Client: The target is a tetratricopeptide repeat protein from Leptospira, possibly just one domain of it, and the binder is an 86-residue minibinder.

Target: MKKLLLTIILLAINFSVKAGESSYLNDDVSSLIGQYDNETLAAISNELVKMANEEEGMGEFDLASTHYDRAIKIREAIGMKTHKSFASIQYLASQAYSKAGNFCEASLYAKKASDAFREHGIAKFEQKAELESKEFAKACAVVAVR

Starting design: METLEELFEELLDRIGESLLEDLIAYGNGDEEEMPDLSPEFEEALEEVMDRFVRREGLEGLPIRQRMRFFFRAAFLFEMFKDDEDD

Predicted starting complex, target first:
């Protein structure tokens, strides 16, 4: 049942050959929420994570951070903030932002990820994200002064 | 055909969650040396990574890039594995 439902969702979305050029990938979150149910929105969020992961791997850190951020905002809007996967998306967003040089955003997402990892008892990633959040905050302050 | 979930579940079973987390942290951080592994764990990692590379069509990439994709996929597996609860 779950695999059939996932297949139906993917078929209904009709994945574009040039990902990121689809209207649903470019629209803001409020527009998407008005067009799709929560199950479809969760699938769209997962596709954005997949796209961002590939972009990060290719060194497209600005694109990756944008798509991670959108995936996060969709999950926030539909109330899917309590899974370990949400914590991981926030962590990956922080990494993409830092590699793009956006240290203030990186710090914010790293802190959110640390708090979420702590809530799930994932001590290694909680500690890693907490330390990085503080490092990114220092980098953010330096850029803001300059 | 073997799914990514089945592939990483095998890796988890063979090396354990603590070592998998350490490897994921290595692969998502600096490009420094991997943790020291027993021969048994090295064999498991190599075998699973080779199947991942074939499955994803990554044979043409440098070894460092293959490893980055592999450990990023391992991270996503570890964090998403519980999302399928009904």

How does the binder sit?

Consultant: Every structure and outcome we discuss is a model's prediction, not an experimental finding. The binder lays its fourth helix across the target's helices. Binder R72 pairs with target E56, while binder F75, L76, M79 and F80 cover a patch including target S88, I89, L92 and F125. Around them, binder D22, D82 and D83 form salt bridges with target K124, K84 and R75, respectively.

Client: What happens to the binder with D22K and D82N?

Consultant: Predicted affinity is lower, and the starting design remains the incumbent. The mutant cannot be placed reliably on the target. K22 would bring a positive charge toward target K124, and neutral N82 cannot form a salt bridge with target K84. Either could be responsible.

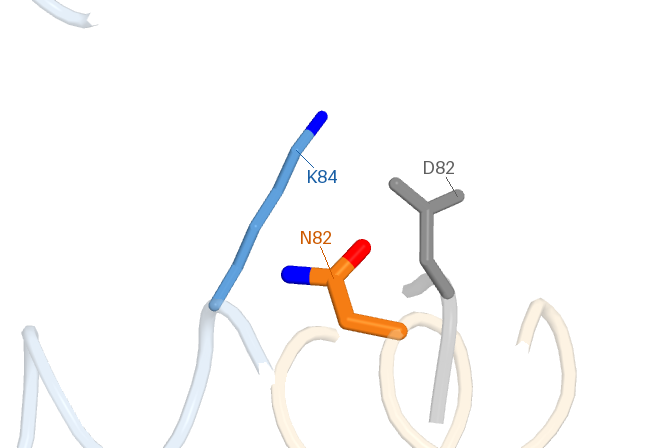
Binder D82N near target K84, with the old side chain gray, the new one orange and target residues blue. These views use one predicted model apiece and draw its polar contacts as dashes; only those that persist from model to model count as bonds in the text.

Client: And R68W with D86Q?

Consultant: This mutant is far superior by the score and becomes the incumbent, so both changes carry forward. Binder R68 sits near the like charge of target K99, whereas W68 rests against target E56 and G57. Binder R72 also gains a hydrogen bond to target Y68, though binder F75 leaves target Y91. Position 86 has no lasting contact either way. Replacing repulsion with a broad ring probably explains the gain, but neither change is isolated.

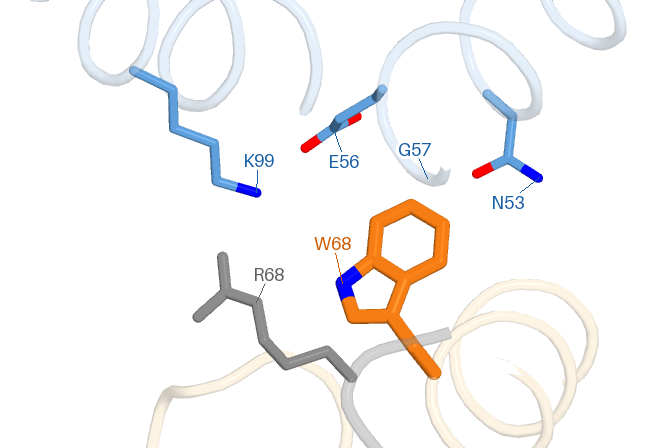
Binder R68W with target N53, E56, G57 and K99.

Client: How about F75Y with D83A?

Consultant: Predicted affinity decreases sharply. Y75 keeps the phenylalanine's contacts with target S88, L92 and F125 and adds a hydrogen bond to S88. A83 touches target H83 but gives up the salt bridge to target R75 and the hydrogen bond to target S85. The binder shifts, and its I24, M79 and D82 lose contacts too. This pair cannot tell us which change costs more.

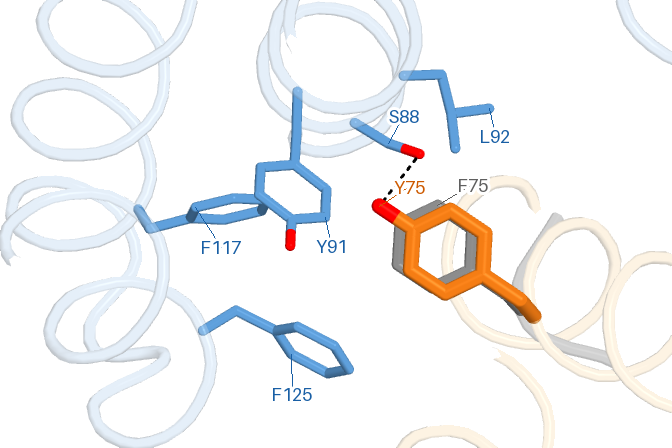
Binder F75Y with target S88, Y91, L92, F117 and F125.

Client: What do D22W and D82E do?

Consultant: The calculation disfavors them. E82 preserves the salt bridge to target K84, but W22 loses the one to target K124 and finds no stable partner. Binder I24 also leaves target F125. That makes position 22 the likelier culprit, by inference only.

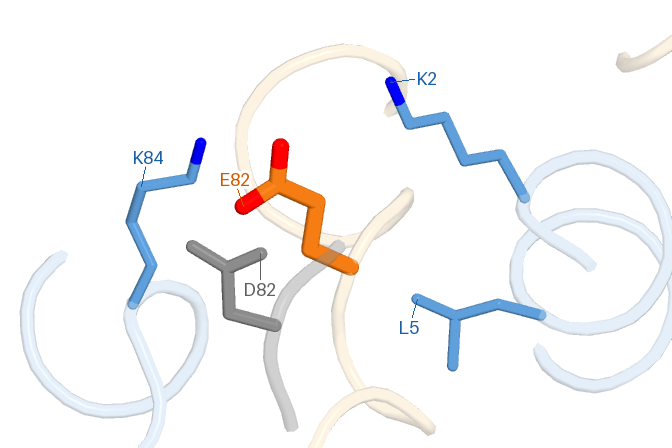
Binder D82E with target K2, L5 and K84.

Client: Take F75R together with L76N.

Consultant: They are expected to hurt badly, and no dependable binding mode emerges. In the incumbent, F75 lies against target L92 and F125, while L76 just grazes target V49, N53 and L92. Putting a charge and an amide there presumably spoils a largely nonpolar contact.

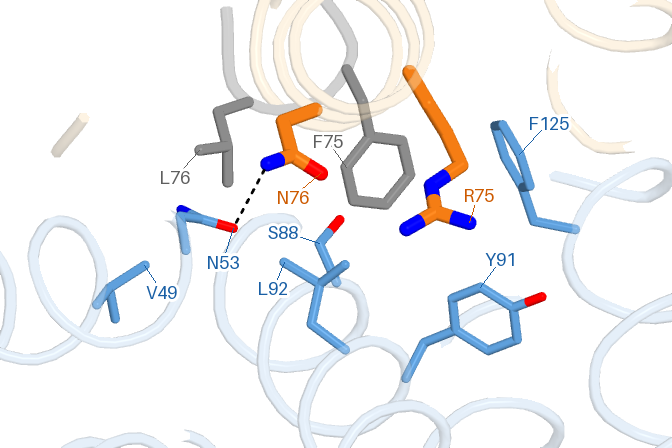
Binder F75R and L76N with target V49, N53, S88, Y91, L92 and F125.

Client: What about R72L alone?

Consultant: Predicted affinity is much lower, with the binder's placement left uncertain. R72 hydrogen-bonds to target N53 and Y68, pairs with target E56 and leans on target L92. Leucine could offer nonpolar contact but none of those polar bonds. They seem to outweigh any repulsion from nearby target K99.

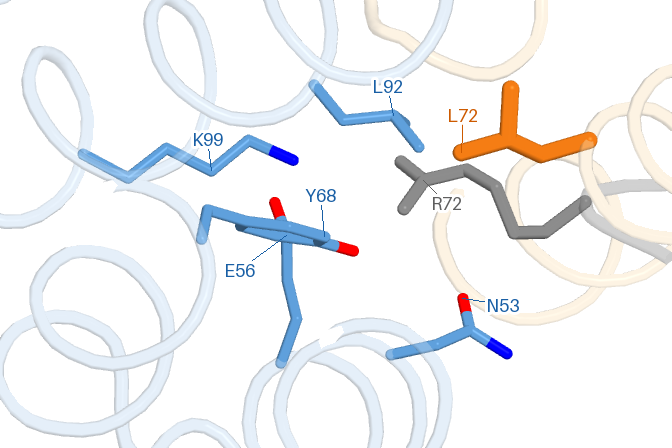
Binder R72L with target N53, E56, Y68, L92 and K99.

Client: And F75P?

Consultant: It is strongly disfavored by the calculation, which finds no convincing complex. Proline removes the ring that covers target S88, L92 and F125. It also lacks the backbone hydrogen that a helix relies on, so it may distort the binder's fourth helix.

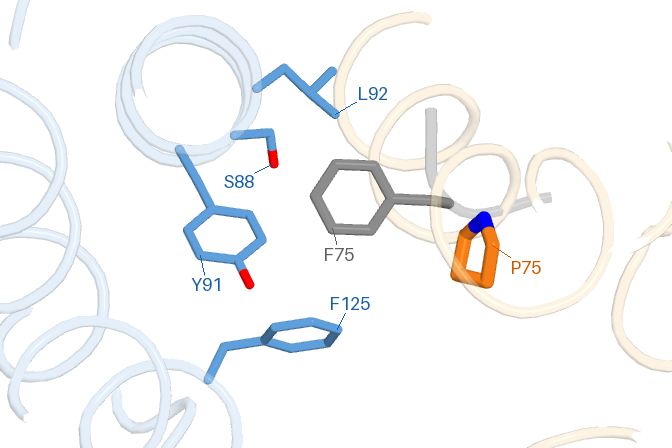
Binder F75P with target S88, Y91, L92 and F125.

Client: What does F75Y do by itself?

Consultant: By the score it is far inferior, so this change is costly even without D83A. Y75 still meets target S88, L92 and F125, now without a hydrogen bond, and binder I24 slips off target F125. The contacts hardly explain so large a drop. Perhaps the hydroxyl is awkward to accommodate in this snug spot.

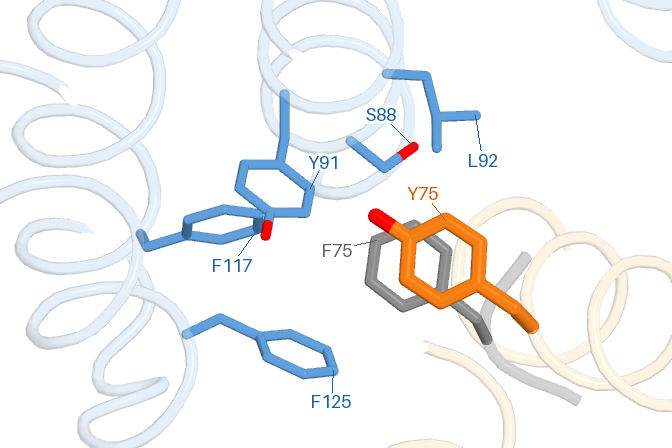
Binder F75Y with target S88, Y91, L92, F117 and F125.

Client: How does F69W fare?

Consultant: Predicted affinity is essentially unchanged, and the incumbent stays. Both rings lie against target E54 and G57, with tryptophan trading target M58 for target I13. Binder A25 picks up target K124 and F125, and binder E5 reaches target K3, to no net benefit. This site appears to have room for either aromatic.

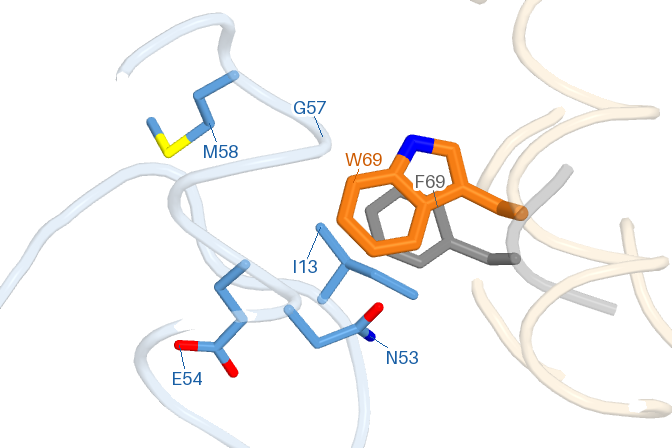
Binder F69W with target I13, N53, E54, G57 and M58.

Client: Consider D22Y with D83V.

Consultant: Predicted affinity decreases steeply, and the model cannot settle on an arrangement. D22 pairs with target K124, while D83 pairs with target R75 and hydrogen-bonds to target S85. Neither replacement is charged, so lost salt bridges are a plausible cause, though the blame cannot be divided.

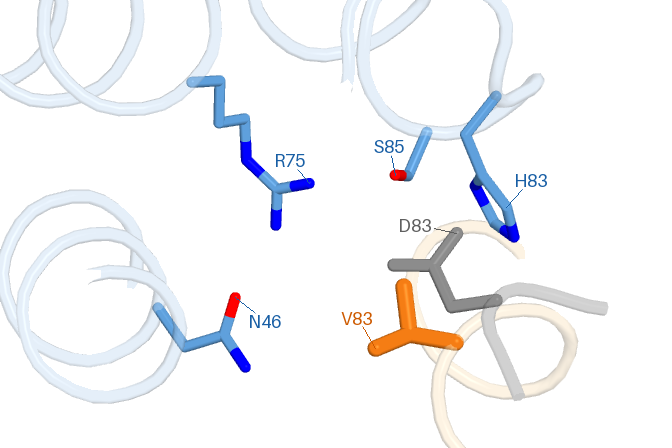
Binder D83V with target N46, R75, H83 and S85.

Client: What of R72T with M79V?

Consultant: The mutant is markedly inferior by the score and has no trustworthy docked position. Threonine is probably too short to reproduce the arginine's polar network. M79 reaches target S88, F117, I122 and F125, and its backbone bonds to target S85. Valine has less reach and suits helices less well, but since R72L alone is so damaging, this says little about position 79.

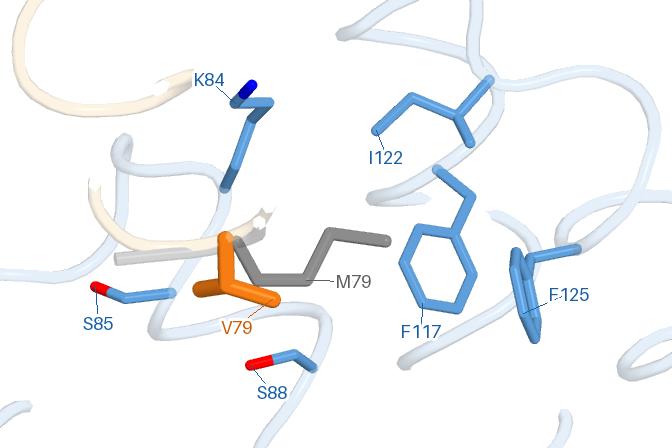
Binder M79V, laid onto the earlier design's pose, with target K84, S85, S88, F117, I122 and F125.

Client: And F75T?

Consultant: It is expected to hurt a great deal, again leaving the docking unresolved. A small polar side chain is unlikely to fill the space by target S88, L92 and F125. Together with the tyrosine and proline results, this suggests a need for a large, wholly nonpolar ring.

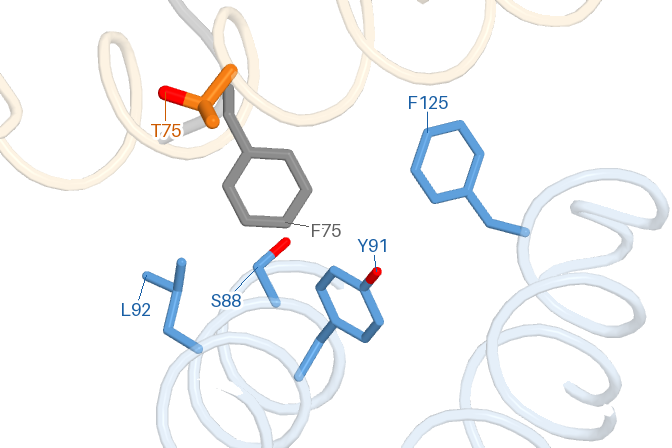
Binder F75T with target S88, Y91, L92 and F125.

Client: What about L4I, in the binder's first helix?

Consultant: Predicted affinity increases, and this mutant becomes the incumbent. Neither leucine nor isoleucine makes a persistent target contact. Elsewhere, binder L76 settles against target N53 and binder E78 pairs with target K84, while binder D22 and I24 lose target K124 and F125. The effect may be indirect, through the binder's own packing, but the contacts leave it unexplained.

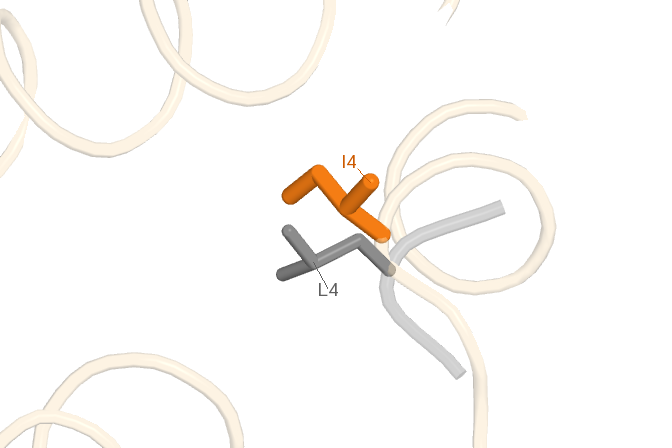
Binder L4I, with the old binder laid onto the new pose and no target residue close enough to draw.

Client: How do D30V and D83E compare with that?

Consultant: The calculation favors them, and both join the incumbent. Loop residue D30 has a salt bridge with target K128, whereas V30 nestles against target K124, F125 and K128. E83 keeps the aspartate's salt bridge to target R75, hydrogen bond to target S85 and contact with target H83, though not the backbone bond to H83. Binder D22 and I24 regain their partners, while binder R72, L76 and M79 give up some packing. Covering the target's F125 ring and lysine stems may be what helps, but credit belongs to the pair.

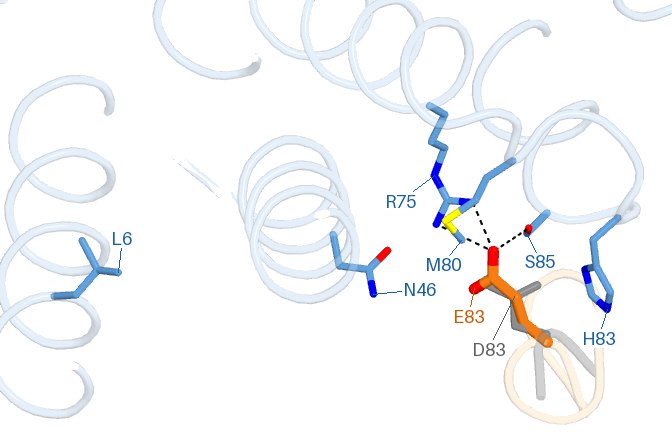
Binder D83E with target L6, N46, R75, M80, H83 and S85.

Client: Then what happens with V30A?

Consultant: The two are about level by the score, so valine stays. Alanine touches the same target K124, F125 and K128, with some reshuffling of contacts elsewhere. The extra bulk of valine seems unnecessary.

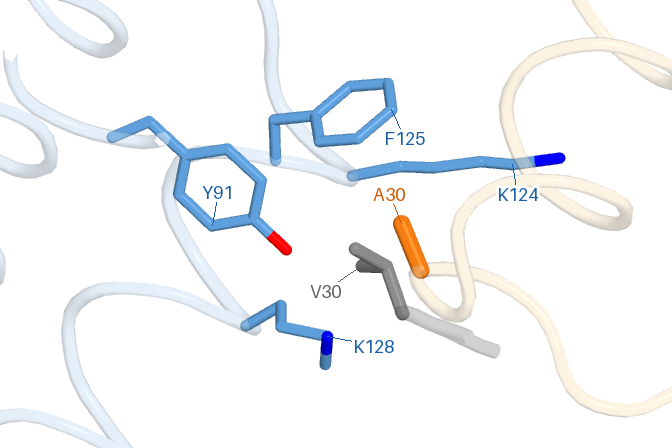
Binder V30A with target Y91, K124, F125 and K128.

Client: And E78D?

Consultant: Predicted affinity holds roughly steady, and glutamate is retained. The shorter aspartate keeps a backbone hydrogen bond with target K84 but loses the salt bridge, and binder L61 leaves target M58. That bridge apparently contributes little.

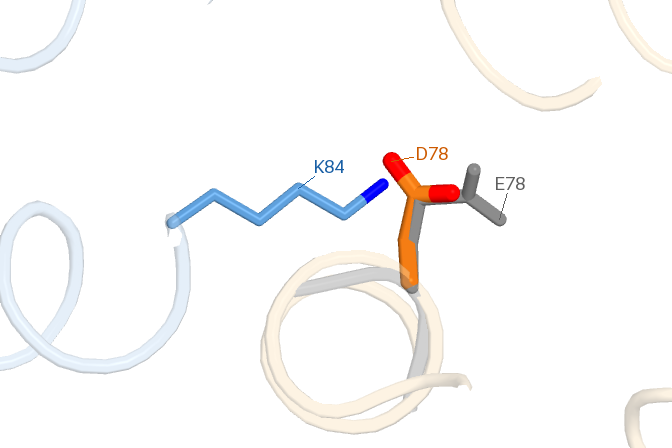
Binder E78D with target K84.

Client: Which design is best overall?

Consultant: The incumbent carrying L4I, D30V, R68W, D83E and D86Q. It is far superior to the start by the score, and its interface is predicted with confidence.

Final design: METIEELFEELLDRIGESLLEDLIAYGNGVEEEMPDLSPEFEEALEEVMDRFVRREGLEGLPIRQRMWFFFRAAFLFEMFKDEEDQ

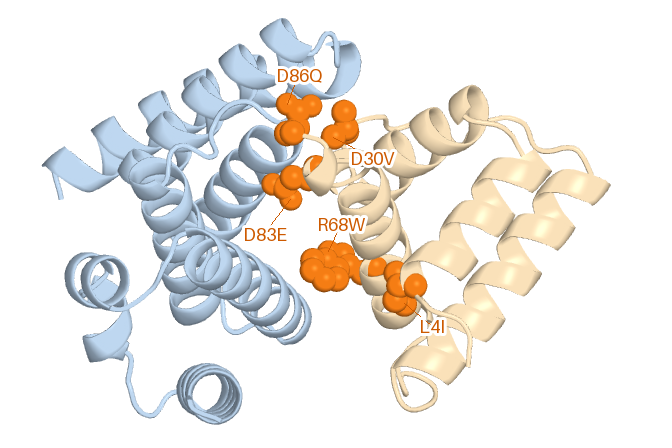
The whole final complex, with the target pale blue, the binder pale orange and side chains that differ from the start as orange spheres.

Client: So what does this target want from a binder?

Consultant: The predictions most clearly favor two anchors on the binder's fourth helix: arginine at 72 for target N53, E56 and Y68, and phenylalanine at 75 for target S88, L92 and F125. Beside them, they accept either phenylalanine or tryptophan at 69. Binder M79 and F80 extend the nonpolar surface, though neither is tested alone.

On the evidence of paired changes, they also favor tryptophan at binder 68 over target E56 and G57, a small nonpolar residue at 30 by target F125, and acids at 22 and 83 facing target K124 and R75. Isoleucine at binder 4 is favored for unclear reasons.

They argue against shortening and neutralizing binder R72, stripping those acids of their charge, or adding polarity or proline at 75, where even one hydroxyl is expected to hurt badly.